# Shaping a minibinder for dihydrodipicolinate synthase

An isoleucine sits in a loop near the N terminus of the target, with several strands of the starting binder gathered around it. The target is 4-hydroxy-tetrahydrodipicolinate synthase from Bacillota, and the binder is an 83-residue miniprotein. All structures and outcomes here are computed, not measured.

Target sequence: MQKRIPVIASSGSNNTKYAAELSHTLQEIGADALLMITPYYNKTSQAGLIKHFNYIADRVKIPIITYNIPSRTGCNIKPETYLELSKHPNIVGTKEANGDMAAAAKTIVLCGDNLSVYSGEDNLTLPMLSVGGKGVVSTTANVIPRAMNEICHQYFIGNDAESRRLFLKYLELMNALFVDVNPMPVKTAMKMIGFDCGECRLPLTSLSTENFEMLKNTLKKYDLLKI

Starting binder: SVSSLWVDEDGYLHVGDEDDPSGSVDFSALARLGSADISFLIFKDPDADEDYATGAAVVVDVDTDDPEDQEEAVEIVEEVLDS

Predicted structure:
């Protein structure tokens, strides 16, 4: 077996046909799975979500992880909708970023092992694990990959006290990375720790002076600042 | 210690056991994009031994119709696949 890092590539769109075309292209390039955001701006009904994702899932052979983030899209996948989606063999998980732990727990009750629920919010990693979530899609892991891995690993091996200690230890850093629009803070933090990520392009900008200094002070507190 | 996700002193991202990693990629190259979001799926590996297997994957998230961002995202996917 060839050793390499698994890659998940985003192919979501508010246009179902375009999402299907992009999904096919990424599959042909060799992506291991697809991340698929709900239709942003135009939104749709729960029935529309089912038709949209199944249309795309019928046209690829690699796994799909749905991405639910109503704060950016205005569209929300309800637990009963997840149950219907999970019947498709290619729809295997979700990046859940709706901030609603009660809904996430209900999704886990309804779907069981047929749909893996991952936290899409770093600061809900441990809460999500505690109700049966299977992991996290982490922005914070750019800055502290080993620590984010250890939070999950310690939980999976039954050491919930250590998982909680690490989660609470790094919670301030997790929140600092979302002081402004993602990925503006994390790209700034990466440069501060020694990885020049280039500049964001419009409409994204550099951080305000106030947020830049707050982020710098936070990284210094964790002994991560390279200068 | 054993880890399934880390970045070494030379700036390479690694996945897997420190003694037998699954692969590596230059982390600075991954993160050079304008609007692209790089994140990491850290998950309970269903096929692993029960004691300590955490799986990890690179997530390349581009939620933009900007062709330059989409082209850069494809380049990142290709770089990870070549690692």
């Amino acid at each position: 077996m060839q050793k390499r890092i698994p890659v998940i590539a985003s192919s979501g769109s508010n246009n179902t046909k375009y999402a299907a075309e992009l999904s096919h292209t990424l599959q042909e390039i060799g992506a291991d799975a697809l991340l698929m955001i709900t239709p942003y701006y135009n939104k749709t009904s729960q029935a529309g979500l089912i038709k949209h994702f199944n249309y795309i899932a019928d046209r690829v052979k690699i796994p799909i992880i749905t991405y639910n983030i109503p704060s950016r899209t205005g569209c929300n996948i309800k637990p009963e909708t997840y149950l219907e989606l999970s019947k498709h063999p290619n729809i295997v998980g979700t990046k859940e970023a709706n901030g609603d732990m009660a809904a996430a727990a209900k999704t886990i009750v309804l779907c069981g092992d047929n749909l893996s629920v991952y936290s899409g919010e770093d600061n809900l990693t441990l809460p999500m694990l505690s109700v049966g979530g299977k992991g996290v899609v982490s922005t914070t892991a750019n800055v502290i990959p080993r620590a984010m891995n250890e939070i999950c690993h310690q939980y999976f091996i039954g050491n919930d006290a250590e998982s909680r200690r690490l989660f609470l230890k790094y919670l301030e850093l997790m929140n600092a990375l979302f002081v402004d629009v993602n990925p503006m803070p994390v790209k700034t933090a990466m440069k501060m720790i020694g990885f020049d990520c280039g500049e964001c392009r419009l409409p994204l900008t550099s951080l305000s002076t106030e947020n830049f200094e707050m982020l710098k002070n936070t990284l210094k507190k964790y002994d991560l600042l390279k200068i | 210690s054993v880890s399934s996700l880390w970045v070494d002193e030379d700036g390479y991202l690694h996945v897997g056991d420190e003694d037998d990693p699954s692969g590596s990629v230059d982390f600075s190259a991954l993160a050079r994009l304008g609007s692209a979001d790089i994140s990491f799926l850290i998950f309970k590996d269903p096929d692993a031994d029960e004691d300590y297997a955490t799986g990890a994957a690179v997530v390349v998230d581009v939620d933009t119709d900007d062709p330059e961002d989409q082209e850069e995202a494809v380049e990142i996917v290709e770089e990870v696949l070549d690692s």

That isoleucine is target Ile5. The binder's fifth strand pairs with the backbone just beyond it, from target Pro6 to Ser10, while its fourth strand runs along target Lys134 to Ser138. Each mutant is built on the best design so far and compared with it.

## 1. Leucine 5 to aspartate

Binder Leu5, in the first strand, packs against target Pro145 and Asn149. The aspartate mutant is predicted to bind about as well as the starting design, which stays in place. Asp5 gives up that packing and forms a salt bridge with target Arg146, so the charge pair probably offsets the loss.

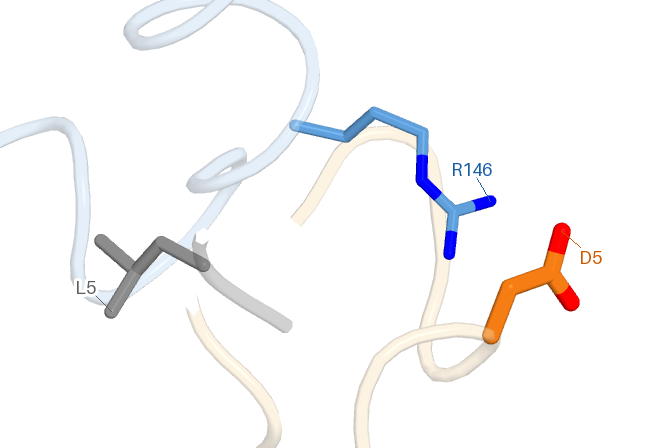
Leucine 5 to aspartate beside target Arg146, with the old binder laid onto the new pose, the old side chain gray, the new one orange and the target blue. Each close-up shows one of several predicted models, with close polar atoms joined by dashes; the text follows the consensus of the predictions, so the two can differ.

## 2. Glycine 34 to leucine, isoleucine 42 to tyrosine, valine 80 to methionine

Binder Gly34, in a loop, grazes target Lys187. Ile42, in the fourth strand, packs against target Val136, Met148, Asn149 and Cys152, and Val80, in the second helix, meets target Val7. This mutant is the weaker predicted binder and is dropped. Tyr42 reaches farther, to target Ala141 and the Pro145 backbone, Leu34 makes a backbone hydrogen bond to Lys187, and Met80 keeps Val7. The ring may crowd its site, but no replacement can be singled out.

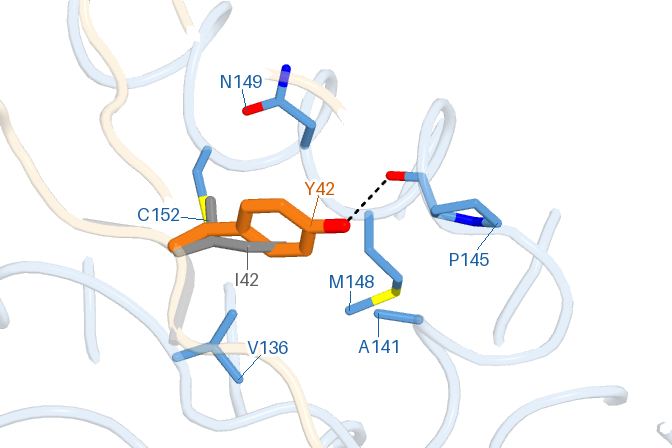
Isoleucine 42 to tyrosine among target Val136, Ala141, Pro145, Met148, Asn149 and Cys152.

## 3. Histidine 14 to tyrosine, glycine 23 to alanine

Binder His14, in the second strand, has no lasting target contact, and Gly23, in the third, brushes target Arg4 and Ile5. Predicted engagement of the target intensifies, and both replacements are carried forward. Ala23 now packs against Ile5, while Tyr14 still makes no steady contact. The added methyl group is a plausible cause, although either replacement could also stabilize its strand.

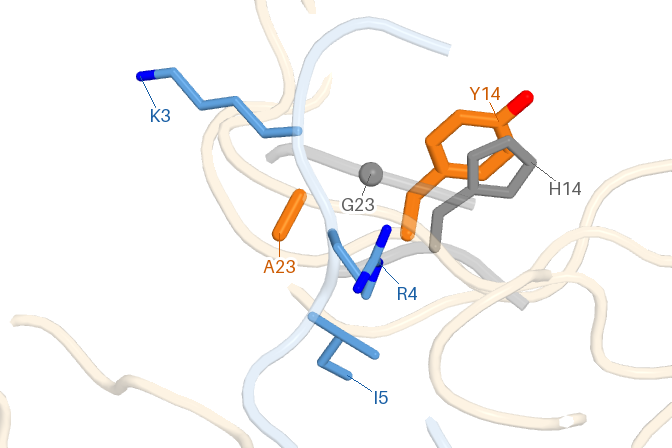
Glycine 23 to alanine and histidine 14 to tyrosine, shown with target Lys3, Arg4 and Ile5.

## 4. Threonine 54 to leucine

Binder Thr54, in the fifth strand, hydrogen-bonds to target Asn149 and packs against Cys152, His153 and Phe156 of the same helix. The leucine mutant behaves as a compromised binder in the model and is not kept. Leu54 preserves the packing but cannot make the hydrogen bond, which suggests that the hydroxyl matters.

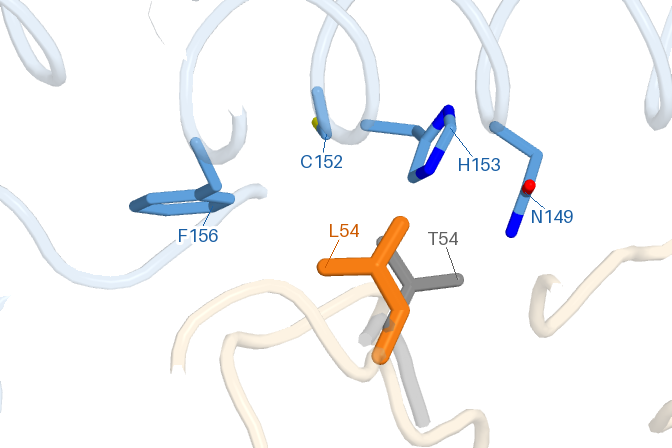
Threonine 54 to leucine beside target Asn149, Cys152, His153 and Phe156.

## 5. Isoleucine 42 to leucine

Binder Ile42 pairs its backbone with target Val136 and packs against that residue, Met148, Asn149 and Cys152. Toward the target, this mutant is expected to be the weaker binder, so isoleucine stays. Leu42 retains Val136 and Met148 but misses the others here, and binder Thr54 loses its hydrogen bond. The isomers are equal in size, so shape probably matters: branching at the beta carbon suits a strand.

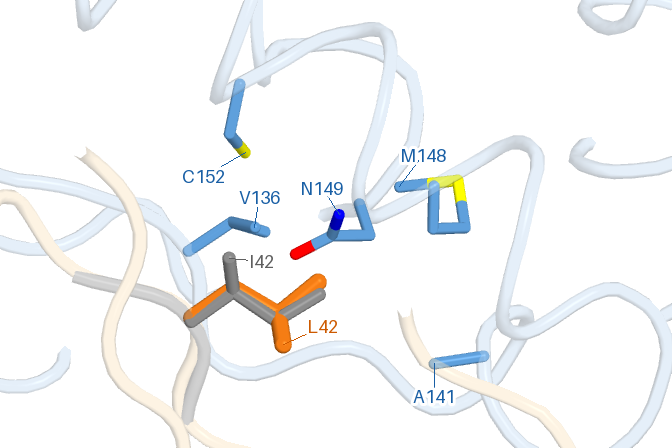
Isoleucine 42 to leucine among target Val136, Ala141, Met148, Asn149 and Cys152.

## 6. Alanine 31 to isoleucine, isoleucine 38 to tyrosine

Binder Ala31, in the first helix, lightly touches target Met190 and Cys197, and the backbone of Ile38, in the fourth strand, bonds to target Asn142. Computed engagement wanes, and the pair is discarded. Ile31 packs against Met190 and Cys197, and Tyr38 keeps the backbone bond. The binder's N-terminal segment, however, loses hydrogen bonds to target Arg146 and Asn149, so the added bulk may shift the fit.

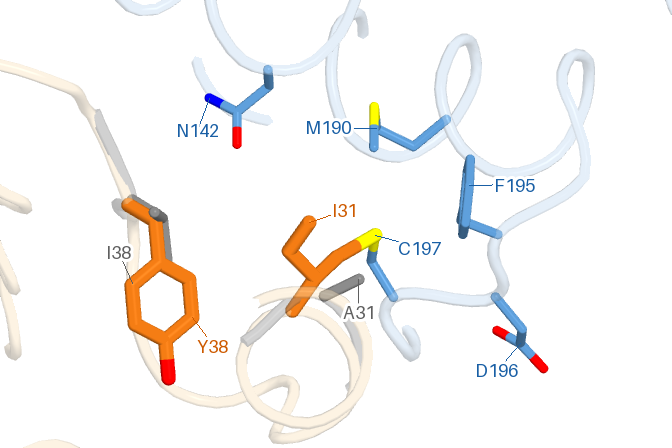
Alanine 31 to isoleucine and isoleucine 38 to tyrosine near target Asn142, Met190, Phe195 and Cys197.

## 7. Serine 3 to glycine

Binder Ser3, in the N-terminal loop, rests on target His153 and makes a backbone hydrogen bond to Asn149. The glycine mutant is modelled as a poorer binder and is set aside. The backbone bond survives, but the His153 contact goes, as does the bond from binder Ser4 to target Arg146. Glycine's flexibility probably loosens this segment.

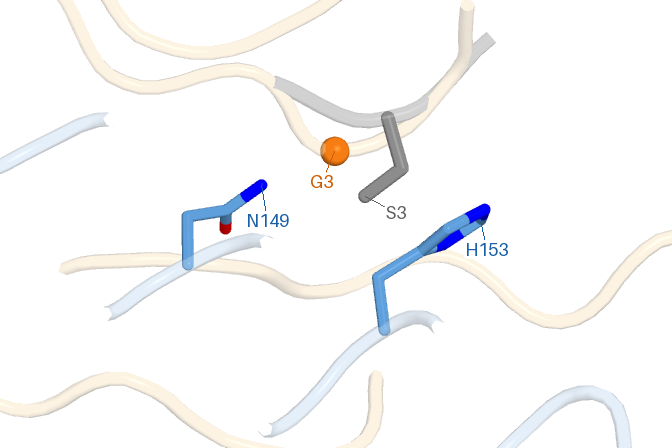
Serine 3 to glycine beside target Asn149 and His153.

## 8. Phenylalanine 40 to isoleucine

Binder Phe40, in the fourth strand, pairs its backbone with target Ser138 and packs against Ala141 and Asn142. The isoleucine mutant is the stronger predicted binder and becomes the best design so far. Ile40 keeps the pairing and the Ala141 contact but leaves Asn142, while binder Leu13, Ala23 and Val25 gain packing along target Lys3 to Ile5. A smaller, beta-branched side chain may let the sheet settle better.

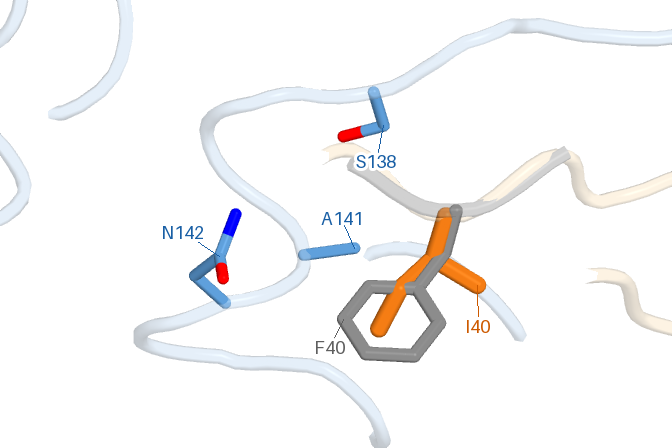
Phenylalanine 40 to isoleucine beside target Ser138, Ala141 and Asn142.

## 9. Alanine 23 to arginine, alanine 36 to leucine, aspartate 61 to serine

Binder Ala23 packs against target Lys3 and Ile5. Ala36, in the fourth strand, grazes target Pro183 and Lys187, and Asp61, in the fifth, lies against target Ser10 and Leu35. Predicted engagement falls sharply, and all three are dropped. Arg23 leaves Ile5 and sits against Lys3 and Arg4, where like charges may repel. Ser61 nearly loses its partners and Leu36 adds no packing, so the cost may be shared.

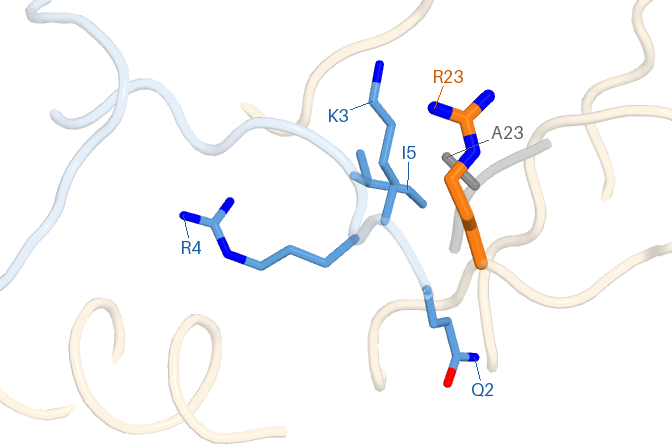
Alanine 23 to arginine beside target Gln2, Lys3, Arg4 and Ile5.

## 10. Aspartate 8 to serine, serine 24 to histidine, valine 58 to alanine

Binder Asp8, in the first strand, skims target Phe195. Ser24, in the third, pairs its backbone with target Lys3 and Ile5, and Val58, in the fifth, does so with target Pro6 and Ile8. The mutant behaves as a weaker binder in the prediction and is not retained. Both pairings persist, Ser8 changes little, and His24 adds a hydrogen bond to target Gln2. These contacts do not explain the decline, though alanine generally supports a strand less well than valine.

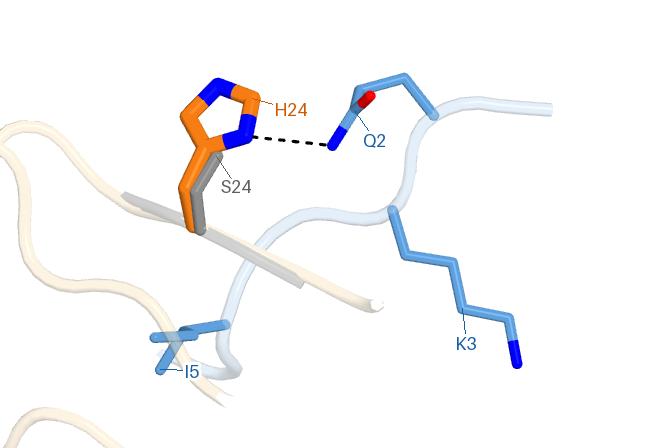
Serine 24 to histidine beside target Gln2, Lys3 and Ile5.

## 11. Valine 15 to phenylalanine, alanine 56 to proline, aspartate 82 to histidine

Binder Val15, in the second strand, packs against target Ile5, which Ala56, in the fifth, only brushes. Asp82, ending the second helix, has no stable target contact. This mutant is computed to be the stronger binder, and all three replacements are carried forward. Phe15 and Pro56 both pack against Ile5, and His82 hydrogen-bonds to the backbone of target Ile29. Fuller nonpolar cover of Ile5 may help, but the credit belongs to the group.

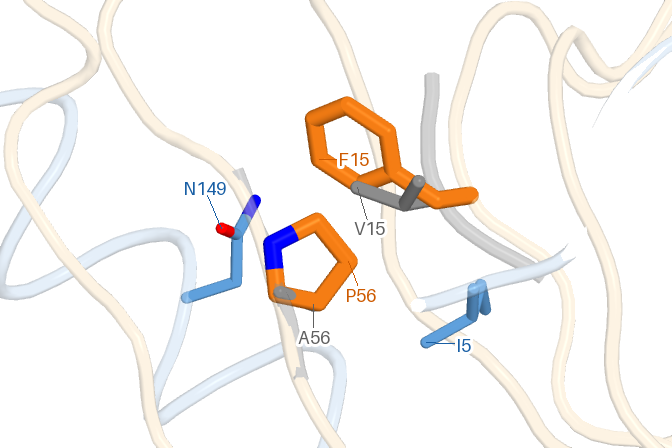
Valine 15 to phenylalanine and alanine 56 to proline, shown with target Ile5 and Asn149.

## 12. Valine 77 to threonine

Binder Val77, in the second helix, packs against target Ile29. With threonine, modelled engagement drops steeply, so valine stays. Thr77 still meets Ile29, but binder Phe15 and Ala23 lose their packing on target Ile5. Threonine is nearly valine's shape, so the likely cost is a hydroxyl placed against a nonpolar surface.

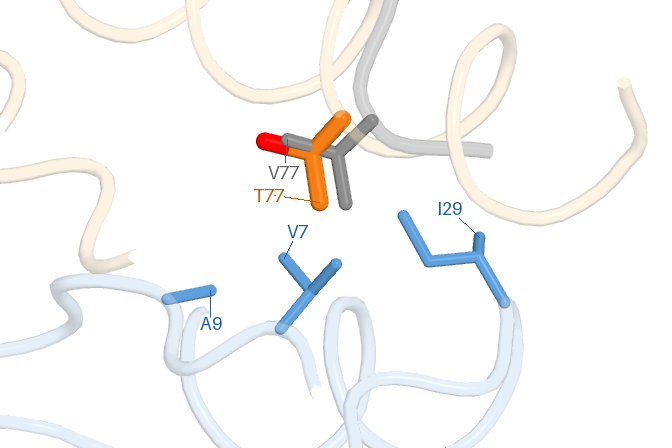
Valine 77 to threonine near target Val7, Ala9 and Ile29.

## 13. Alanine 31 to glutamine, lysine 44 to leucine

Binder Ala31 touches target Cys197 and makes a backbone bond to Lys187. Lys44, in the fourth strand, pairs with target Lys134 and packs against Phe156. The mutant is predicted to be equivalent to the best design so far and is not adopted. These contacts all remain, and Gln31 adds a hydrogen bond to target Asn142. Leucine probably stands in for lysine's nonpolar stem, and the new bond may merely replace one to water.

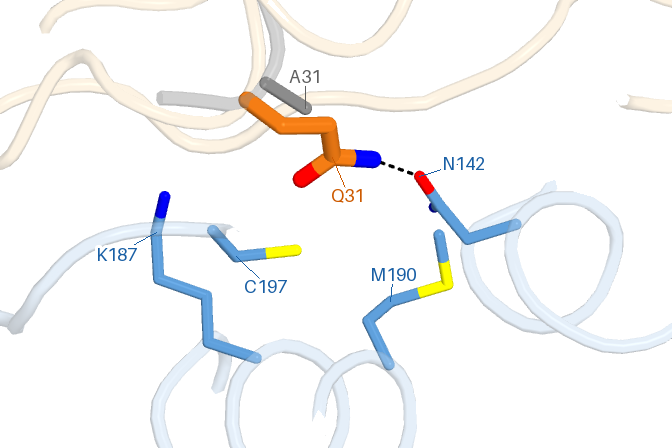
Alanine 31 to glutamine among target Asn142, Lys187, Met190 and Cys197.

## 14. Leucine 5 to valine, serine 24 to valine

Binder Leu5 packs against target Pro145 and Asn149 and now pairs its backbone with Arg146, while Ser24 pairs with target Lys3 and Ile5. This mutant is expected to be a far weaker binder and is dropped. Val5 keeps the packing but loses the backbone bond, and Val24 has no steady target contact. Since position 5 tolerated aspartate earlier, the lost pairing at 24 is the likelier cause, though it is not tested alone.

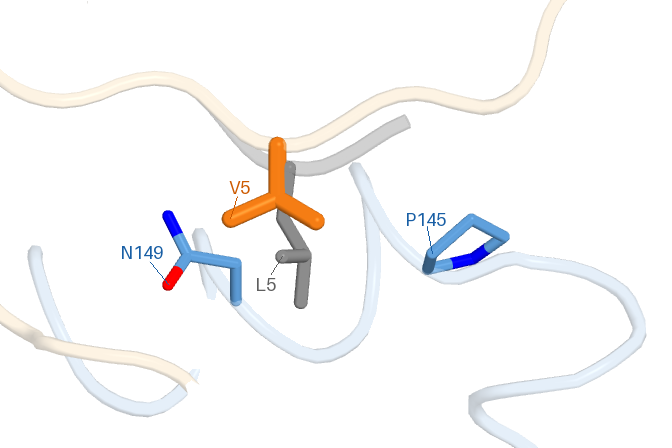
Leucine 5 to valine beside target Pro145 and Asn149.

## 15. Arginine 32 to tryptophan, valine 58 to alanine

Binder Arg32, in the first helix, packs against target Cys197, and Val58 pairs with target Pro6 and Ile8. Predicted engagement wanes greatly, and neither replacement is kept. Trp32 adds packing and a hydrogen bond at target Asp196, and Ala58 stays paired, but binder Phe15 leaves target Ile5. Both mutants containing Ala58 decline, hinting that valine supports the sheet here.

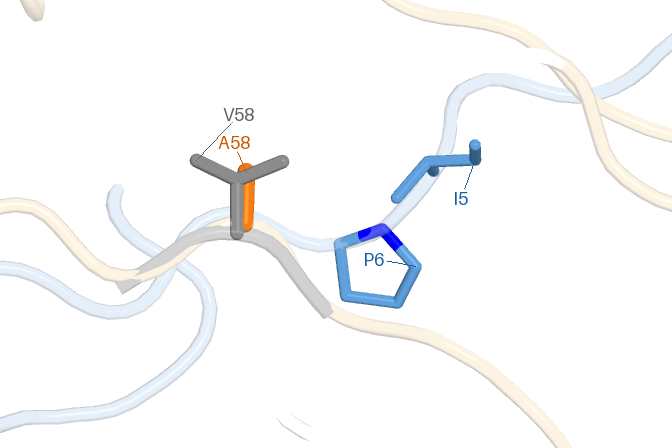
Valine 58 to alanine beside target Ile5 and Pro6.

## 16. Isoleucine 42 to leucine, alanine 53 to glutamate, aspartate 61 to asparagine

Binder Ile42 packs against target Met148, Asn149 and Cys152, loop residue Ala53 grazes target His153, Phe156 and Ile157, and Asp61 meets target Ser10 and Leu35. The mutant behaves as a compromised binder in the model and is discarded. Leu42 and Asn61 keep those contacts, and Glu53 only skims His153. Leucine alone also lowered predicted binding, so its weaker preference for strands may explain more than contacts do.

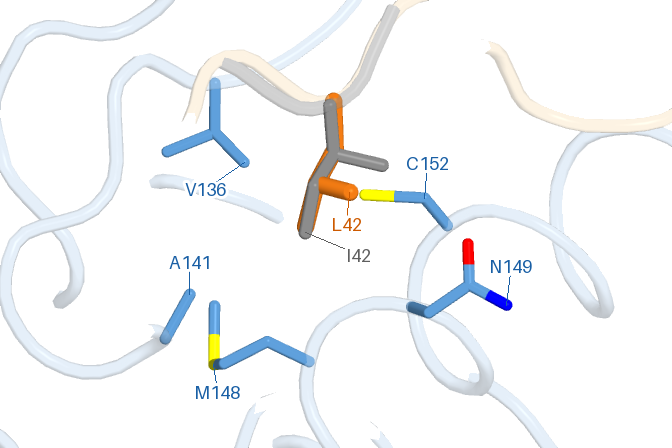
Isoleucine 42 to leucine with target Val136, Ala141, Met148, Asn149 and Cys152.

## 17. Serine 35 to tyrosine, threonine 54 to valine, aspartate 61 to glutamate

Binder Ser35, in a loop, brushes target Arg201, Thr54 hydrogen-bonds to target Asn149, and Asp61 rests on target Ser10 and Leu35. This mutant is the weaker computed binder and is not carried forward. Tyr35 packs against Arg201, and Glu61 trades Ser10 for a salt bridge with target Lys95. Val54, like leucine before it, packs without the hydrogen bond, again pointing to the hydroxyl, although the other replacements may contribute.

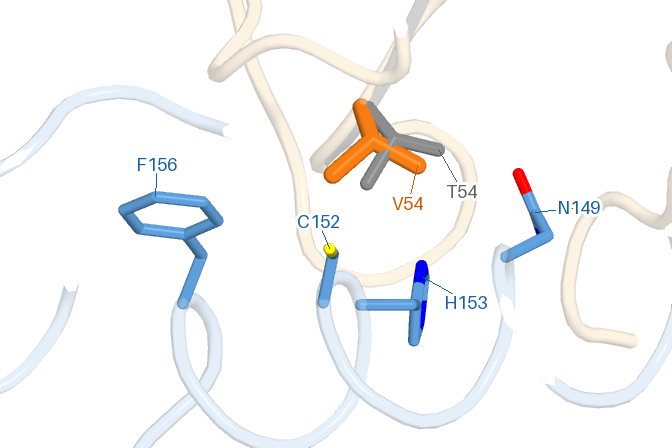
Threonine 54 to valine beside target Asn149, Cys152, His153 and Phe156.

## 18. Valine 2 to threonine, alanine 36 to valine, phenylalanine 43 to tryptophan

Binder Val2, in the N-terminal loop, packs against target His153, Ala36 grazes target Lys187, and Phe43, in the fourth strand, lies on target Tyr118. Predicted engagement weakens, and the three are dropped. Trp43 stays on Tyr118 and Val36 gains a backbone bond to Lys187, but Thr2 scarcely reaches His153. That lost nonpolar contact is one possible cause.

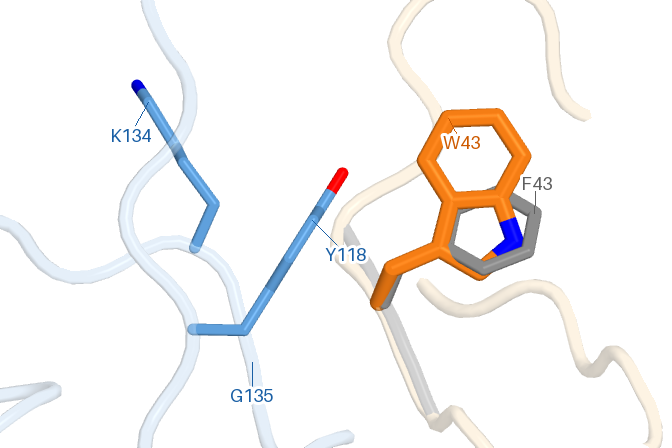
Phenylalanine 43 to tryptophan near target Tyr118, Lys134 and Gly135.

## What this target wants from a binder

The best design overall is mutant 11, which carries Tyr14, Phe15, Ala23, Ile40, Pro56 and His82. It is predicted to bind far better than the start, with a confidently modelled interface.

Final binder: SVSSLWVDEDGYLYFGDEDDPSASVDFSALARLGSADISILIFKDPDADEDYATGPAVVVDVDTDDPEDQEEAVEIVEEVLHS

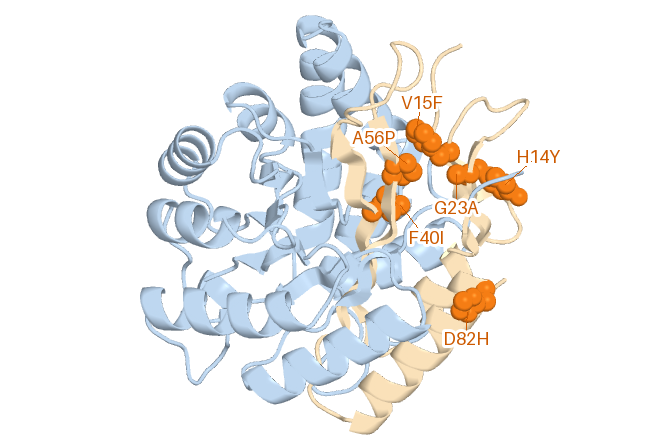
The final complex, with the target pale blue, the binder pale orange and the side chains that differ from the start as orange spheres.

The predictions favor a binder that pairs backbones with the target: positions 40, 42 and 44 along target Lys134 to Ser138, positions 58 and 60 along Pro6 to Ser10, and position 24 with Lys3 and Ile5. Beta-branched side chains suit this framework, with isoleucine at 40 and 42 and probably valine at 58.

Around target Ile5, they favor nonpolar cover from binder Phe15, Ala23 and Pro56, although these arrive alongside other replacements. Binder position 77 wants a nonpolar side chain against target Ile29, and position 54 a threonine that can hydrogen-bond to target Asn149. Binder positions 5, 31 and 44 appear more tolerant.

The predictions disfavor glycine at binder position 3, leucine at 42 or 54 and a hydroxyl at 77. Less certainly, they warn against a positive charge at 23 and valine at 24. Extra contacts from larger side chains do not by themselves improve predicted binding, so preserving the strand pairing and the existing fit comes first.